# Mutating a minibinder against diaminopimelate epimerase

The target, bacterial diaminopimelate epimerase: MVFQDNLTLTKITMKIRFVKMQSGGNDFVLIDNRKSLIRDRAKLARKLCLRKFSIGADGFLLLENSKTADFRMRIYNSDGSEAEMCGNGIRCLIKFIYSEKLAAQKEISIETKDAIYYGKYKKELISVRIREPKKVNLNLNLKIKEKKEKVFLINVGVPHTIVFVKNLKKIDVKSLGSLIRYHQQFSPAGTNVDFVRVVNRHALKIRIYERGVEDETFSCGTGATAAAIISYKLGRVKSPVKVFPIFGKPLKIHFDPGLKEIYLEGEAIKVYEGECLLSR

The starting 70-residue minibinder: SSYEAAALLRTDRDLRRLIIRAFGAEALENLIELAEDAGRAGNDFDVRAERDGDRERPVFVIRLDDDDDD

This is the structural model for those sequences.
């Protein structure tokens, strides 16, 4: 009698569709995992993201079902660690959802490990809703060494300090940013520091010292949002606001006059799509 | 072979036009790199045109071994 124990076990080849995506130069392998076919997400992230030998990407995005939102995003770094959220990643996921016609409503909700986020898709651009600004202070002078610097405070989920400058190229972002970040006014948590120049009523240029990195970074969605909102409250800009980092593509901030709905708009691009065969 | 797929992506005018139409010119550089990376890793990579209604679309397939041997 031939029984299942006598059958030659063959490796099962799983066929998985993937989409290579990028936003702001941050690239991802995206897989629709709503059928829960992927069991070891961290292992797959390391395998797929390995540059020079595999597909190669900064991260791995999974679309999953949610009990509390329209969809769930999971995101893994290339080393297999799970990230809580990524602004570039969520724009890629939202573009995928709408491009695949998985949603018809104007705004969708995405559960992440961090929180539930809301996004829209229109004319190839993705807008993600930003947390309501809090702890706004438009009347603060900081004593830095022996000089007073006029600064502006806002919290858009994380604390930001805005410093308006005439010449962004001449700012020592690391040094001055560190002095503000560690200033006694903000002890013990500190603050992100955004050096801002108003270009016109719809444009800013920015350089950012990021708390936690403790150095200048190229792009920060919360920094761009913070700068736009403070500049608006000071009557220097109107929605929409383009915020130009010194390097890279601009971000666009949209908001109503009452600041009840604030959106960070950016692009996401499908680079290509393909199939991955995994032998098990 | 994966290196043969890379060669096609570099030289086959119809395949290249199909990819550019579907994804844009930057996709070609990414896909050539993917094919060569697969060859370097000993992974199979295949590229073909498939029918999608009245149009052809490019399909890319990469085979990755599970590293259970670790």
């Amino acid at each position: 009698m031939v029984f299942q124990d006598n059958l030659t076990l063959t490796k099962i080849t799983m066929k998985i569709r993937f989409v290579k995506m990028q936003s702001g130069g941050n690239d991802f392998v995206l897989i629709d995992n709503r059928k829960s076919l992927i069991r070891d997400r961290a292992k797959l992230a390391r395998k797929l993201c390995l540059r020079k030998f595999s597909i190669g990407a900064d991260g791995f995005l999974l679309l999953e079902n949610s009990k509390t939102a329209d969809f769930r995003m999971r995101i893994y770094n290339s080393d297999g660690s799970e990230a809580e959220m990524c602004g570039n990643g969520i724009r890629c996921l939202i573009k995928f959802i709408y491009s695949e016609k998985l949603a018809a409503q104007k705004e969708i909700s995405i559960e992440t490990k961090d929180a539930i986020y809301y996004g829209k898709y229109k004319k190839e651009l993705i807008s993600v809703r930003i947390r309501e600004p809090k702890k706004v202070n438009l009347n603060l002078n900081l004593k830095i060494k022996e000089k007073k610097e006029k600064v502006f405070l806002i919290n858009v989920g994380v604390p930001h300090t805005i410093v308006f400058v005439k010449n962004l190229k001449k700012i020592d972002v690391k040094s001055l940013g560190s002095l503000i970040r560690y200033h006694q006014q903000f002890s013990p948590a500190g603050t992100n520091v955004d050096f801002v120049r108003v270009v016109n009523r719809h444009a800013l240029k920015i350089r950012i010292y990021e708390r936690g990195v403790e150095d200048e970074t190229f792009s920060c969605g919360t920094g761009a949002t913070a700068a736009a909102i403070i500049s608006y409250k000071l009557g220097r800009v109107k929605s929409p606001v383009k915020v130009f980092p010194i390097f890279g593509k601009p971000l666009k901030i949209h908001f109503d006059p009452g600041l009840k709905e604030i959106y960070l708009e950016g692009e996401a691009i499908k680079v290509y799509e393909g199939e991955c065969l995994l032998s098990r | 072979s994966s290196y043969e797929a890379a060669a096609l992506l570099r030289t086959d005018r119809d395949l290249r036009r199909l990819i550019i139409r579907a994804f844009g010119a930057e996709a070609l550089e990414n896909l050539i790199e993917l094919a060569e990376d697969a060859g370097r890793a000993g992974n199979d990579f295949d590229v073909r045109a498939e029918r999608d209604g009245d149009r052809e679309r490019p399909v890319f397939v990469i085979r990755l071994d599970d590293d259970d041997d670790d």

The site centres on a target strand running from Lys270 to Ser279, beside a helix bearing Lys43 and Lys47 and a loop from Lys52 to Ile55. All structures and binding changes here are computed, not measured. Each step mutates the parent, the best binder so far.

## Step 1: isoleucine in place of Asp37, aspartate in place of Leu64, tyrosine in place of Asp67

Predicted affinity falls steeply, and the complex cannot be modelled reliably. In the parent, Asp37 touches target Lys52 and Phe53, Leu64 rests against target Lys47, Cys276 and Leu278, and Asp67 is peripheral. A charge at the largely nonpolar position 64 may be costly, but the three effects cannot be separated.

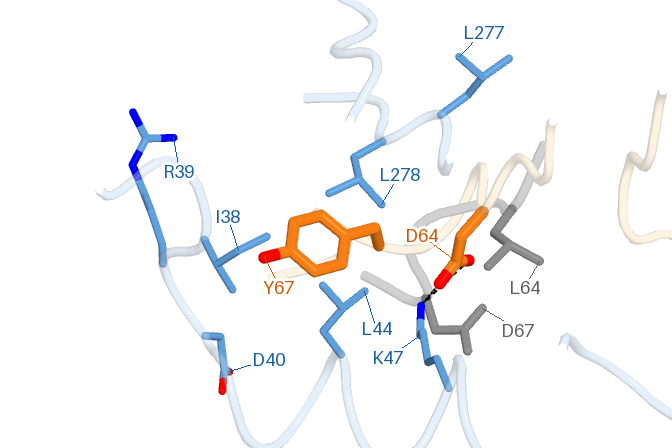
Aspartate at 64 and tyrosine at 67 near target Lys47, Leu277 and Leu278, with old side chains gray, new ones orange and target residues blue. Each close-up shows one of several predicted models, with close polar atoms joined by dashes; the text goes by what most predictions agree on, which may be fewer bonds.

## Step 2: tyrosine in place of Phe23

Predicted affinity rises, giving a new parent. On the binder's second helix, phenylalanine lies against target Lys270, Tyr272 and Glu273; tyrosine meets Val271, Tyr272 and Glu273. Keeping the ring while adding a hydroxyl plausibly suits this partly polar surface.

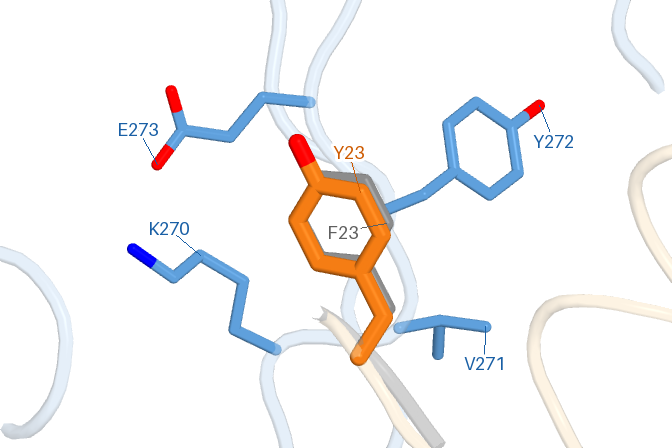
Tyrosine at 23 beside target Lys270 through Glu273.

## Step 3: methionine in place of Leu34

This mutation brings a large fall in predicted affinity and is discarded. Leucine, on the third helix, fits against target Ile55 and Tyr272. Methionine yields no dependable binding geometry, suggesting that leucine's branched shape matters as well as its hydrophobicity.

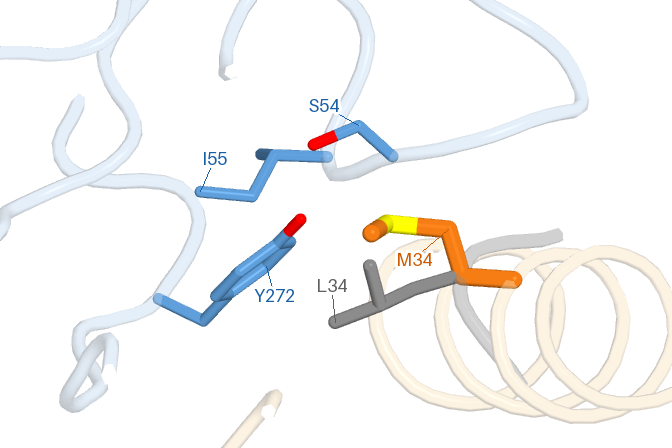
Methionine at 34 with target Ser54, Ile55 and Tyr272.

## Step 4: methionine in place of Phe45

Predicted affinity falls, so the parent stays. Neither side chain, on the binder's first strand, makes lasting contact with the target. Binder Asp65 gains a hydrogen bond to target Ser279, but the contacts do not explain the decline.

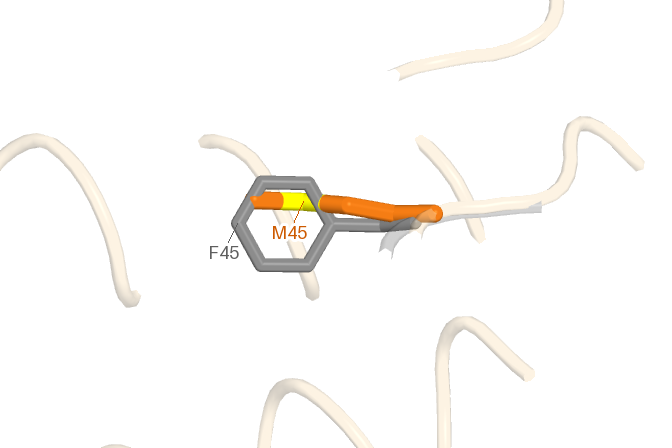
Methionine at 45, with no target residue close enough to draw.

## Step 5: leucine in place of Tyr23

Tyrosine stays, because predicted affinity falls sharply and the binder's placement becomes uncertain. Leucine removes the ring that covers target Val271, Tyr272 and Glu273. Since phenylalanine also supports a modelled complex, a broad aromatic face appears important here.

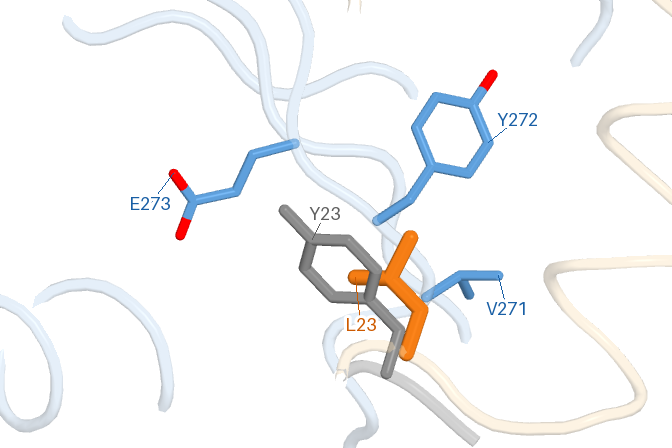
Leucine at 23, overlaid on the earlier design's pose, beside target Val271, Tyr272 and Glu273.

## Step 6: valine in place of Phe60

With valine, predicted affinity rises, and the mutation is carried forward. Position 60 lies on the binder's second strand, which pairs with the target's strand. Valine keeps the backbone hydrogen bond to target Glu275, adds one to Glu273 and touches Tyr272. A smaller, strand-favoring side chain may let the backbones close up. Elsewhere, binder Leu64 gains target Ser54, while binder Arg40 loses Lys52 and Phe53.

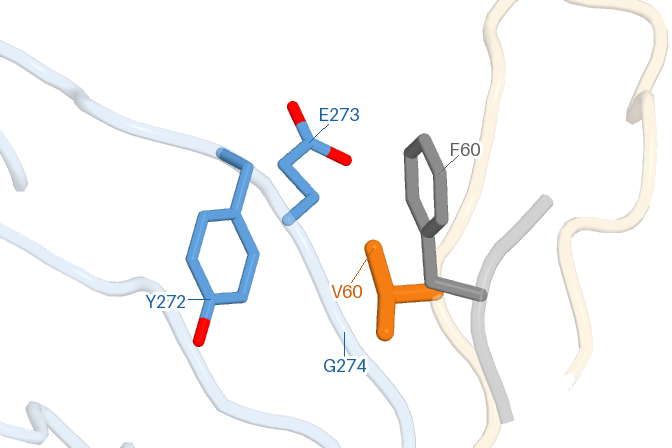
Valine at 60 beside target Tyr272, Glu273 and Gly274.

## Step 7: arginine in place of Ala41

The fall in predicted affinity is large, and alanine is kept. Both residues touch target Phe53, but with arginine, binder Asn30 loses target Val271 and binder Leu34 loses target Ile55. The bulky side chain may lever the third helix away.

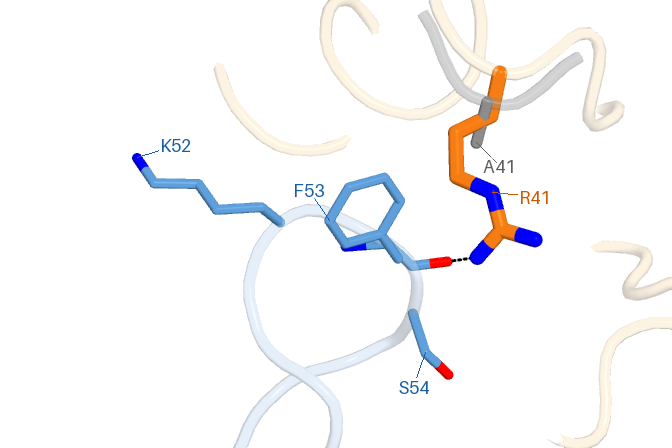
Arginine at 41 facing target Lys52, Phe53 and Ser54.

## Step 8: aspartate in place of Asn30, methionine in place of Arg48, alanine in place of Arg57

Predicted affinity falls a long way, leaving the parent unchanged. The salt bridges from Arg48 to target Glu275 and from Arg57 to target Glu273 vanish, and Asp30 only grazes target Val271. Binder Glu50 also ends up near the like-charged Glu275. Lost charge pairing is a plausible cause, though no mutation is isolated.

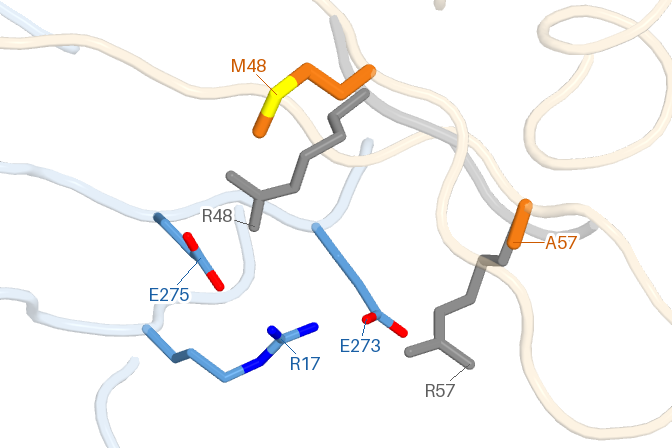
Alanine at 57 and methionine at 48 near target Arg17, Glu273 and Glu275.

## Step 9: glutamate in place of Asn30, methionine in place of Phe45, isoleucine in place of Val59

Together these raise predicted affinity, and all three enter the parent. Where Asn30 touches target Val271, glutamate reaches Tyr272 and forms a salt bridge with Lys20, despite the nearby negative Asp27. Isoleucine keeps valine's contact with target Gly274 and adds Glu273. Met45 stays clear of the target and was unfavorable alone, so the gain probably comes from position 30, 59 or both.

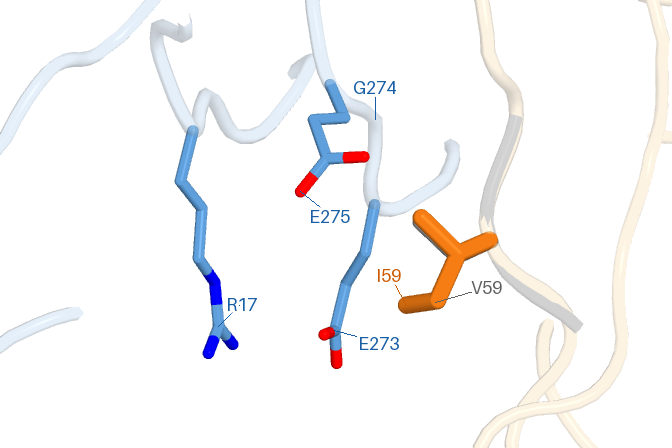
Isoleucine at 59 with target Arg17, Glu273, Gly274 and Glu275.

## Step 10: methionine in place of Leu64

Predicted affinity holds about level, and leucine stays. Methionine preserves the contacts with target Lys47, Ser54 and Cys276 and the backbone bonds to Leu277 and Ser279. It adds Leu278, while binder Ile62 loses Cys276, perhaps an even trade.

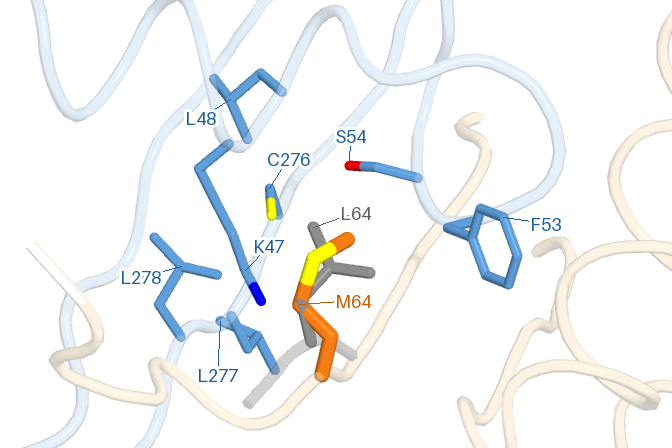
Methionine at 64 among target Lys47, Ser54, Cys276 and Leu278.

## Step 11: valine in place of Ile62

There is little change in predicted affinity, so the mutation is not adopted. The shorter side chain loses target Cys276 but retains the backbone bonds to Glu275 and Leu277. Strand pairing seems to matter more than that contact.

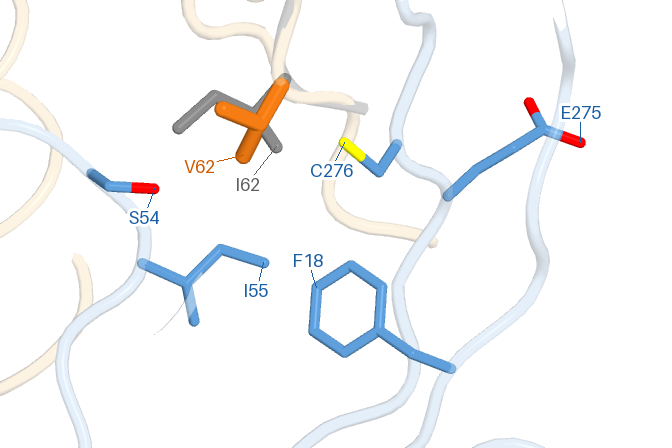
Valine at 62 near target Phe18, Ile55 and Cys276.

## Step 12: glutamate in place of Asp37

Predicted affinity is essentially unchanged, and aspartate remains. Either acid lies against target Lys52, so the extra length appears to add little. Binder Glu30 loses its contact with target Tyr272 at no evident cost.

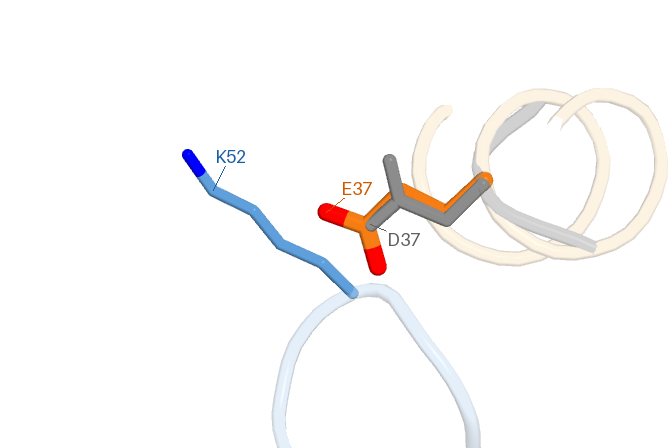
Glutamate at 37 beside target Lys52.

## Step 13: leucine in place of Glu30, tyrosine in place of Asp37, glutamate in place of Ile62

This set is dropped after a steep fall in predicted affinity, with no trustworthy model of the complex. It removes the acids facing target Lys20 and Lys52 and puts a charge where isoleucine meets target Cys276. Any of these could contribute.

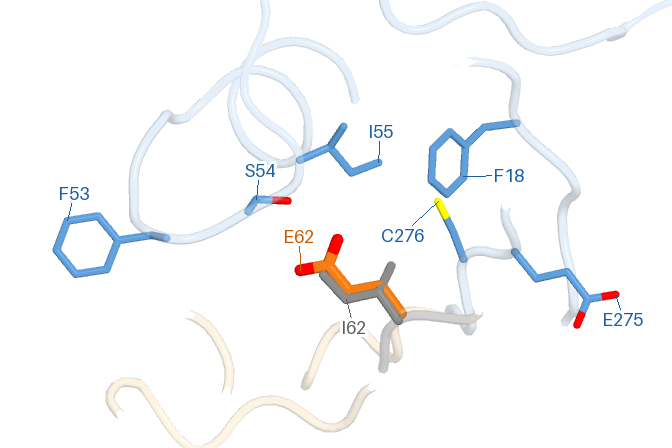
Glutamate at 62 near target Phe18, Phe53, Ile55 and Cys276.

## Step 14: serine in place of Leu64

Serine lowers predicted affinity and is rejected. Contacts with target Lys47, Ser54 and Cys276 disappear, as does the backbone bond to Ser279. Binder Ile62 also loses Cys276, although Ile59 gains Glu275. Given methionine's result, a sizeable hydrophobic side chain probably anchors this end of the strand.

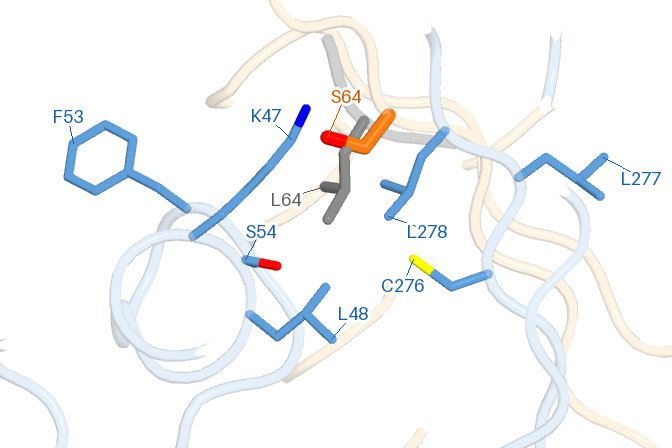
Serine at 64 among target Lys47, Ser54, Cys276 and Leu278.

## Step 15: alanine in place of Val61

Predicted affinity scarcely moves, and the parent stands. Valine leans on target Leu277, whereas alanine only brushes Glu275, suggesting that this side chain contributes little.

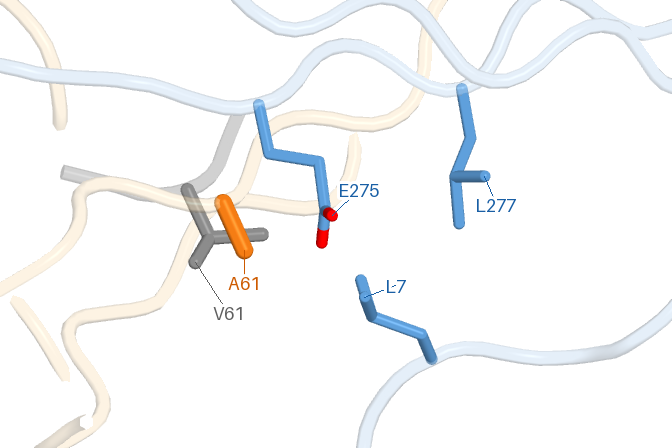
Alanine at 61 near target Leu7, Glu275 and Leu277.

## Step 16: valine in place of Leu31, glutamate in place of Asp66, asparagine in place of Asp68

The combination leaves predicted affinity about the same and is not retained. Val31, like leucine, touches target Tyr272. Glu66 keeps aspartate's contacts and adds salt bridges to target Lys43 and Arg280, while position 68 stays marginal. Exposed salt bridges may be worth little, or the mutations may offset one another.

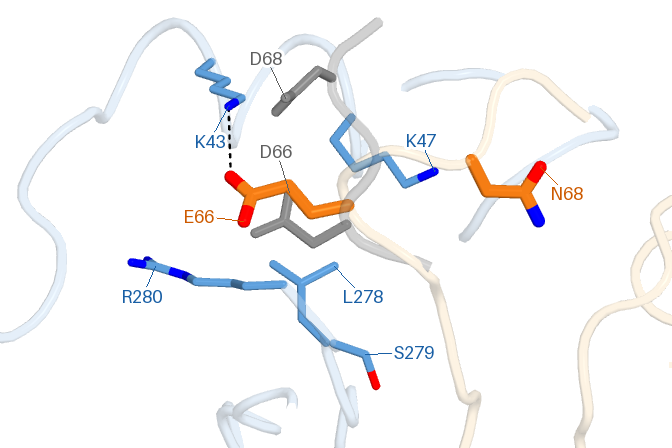
Glutamate at 66 and asparagine at 68 near target Lys43, Lys47 and Arg280.

## What this target wants from a binder

The best design comes from step 9 and carries Tyr23, Glu30, Met45, Ile59 and Val60. Its interface is confidently modelled, and its predicted affinity is far above the starting design's.

Its sequence: SSYEAAALLRTDRDLRRLIIRAYGAEALEELIELAEDAGRAGNDMDVRAERDGDRERPIVVIRLDDDDDD

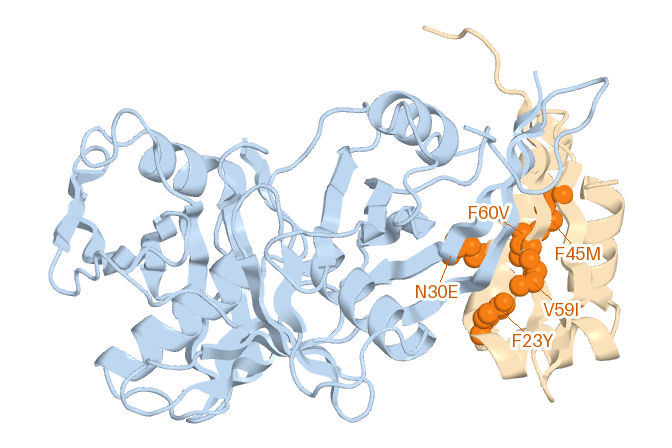
The final complex, with the target pale blue, the binder pale orange and side chains that differ from the start as orange spheres.

The predictions favor a binder strand paired with the target from Glu273 to Ser279, through the backbones of positions 60, 62, 64 and 66. Valine is preferred to phenylalanine at 60, and leucine or methionine suits 64, while 61 and 62 tolerate smaller nonpolar residues.

On the helices, they favor an aromatic residue at 23, especially tyrosine, which in the final model hydrogen-bonds to the backbone of target Glu273. Leucine at 34 and a small residue at 41 suit the target's Ile55 and Phe53. Support for Glu30, Ile59 and the arginines at 48 and 57, which pair with target glutamates, comes only from combined mutations.

The predictions argue against leucine at 23, methionine at 34, arginine at 41 and serine at 64, and more tentatively against acids at 62 or 64.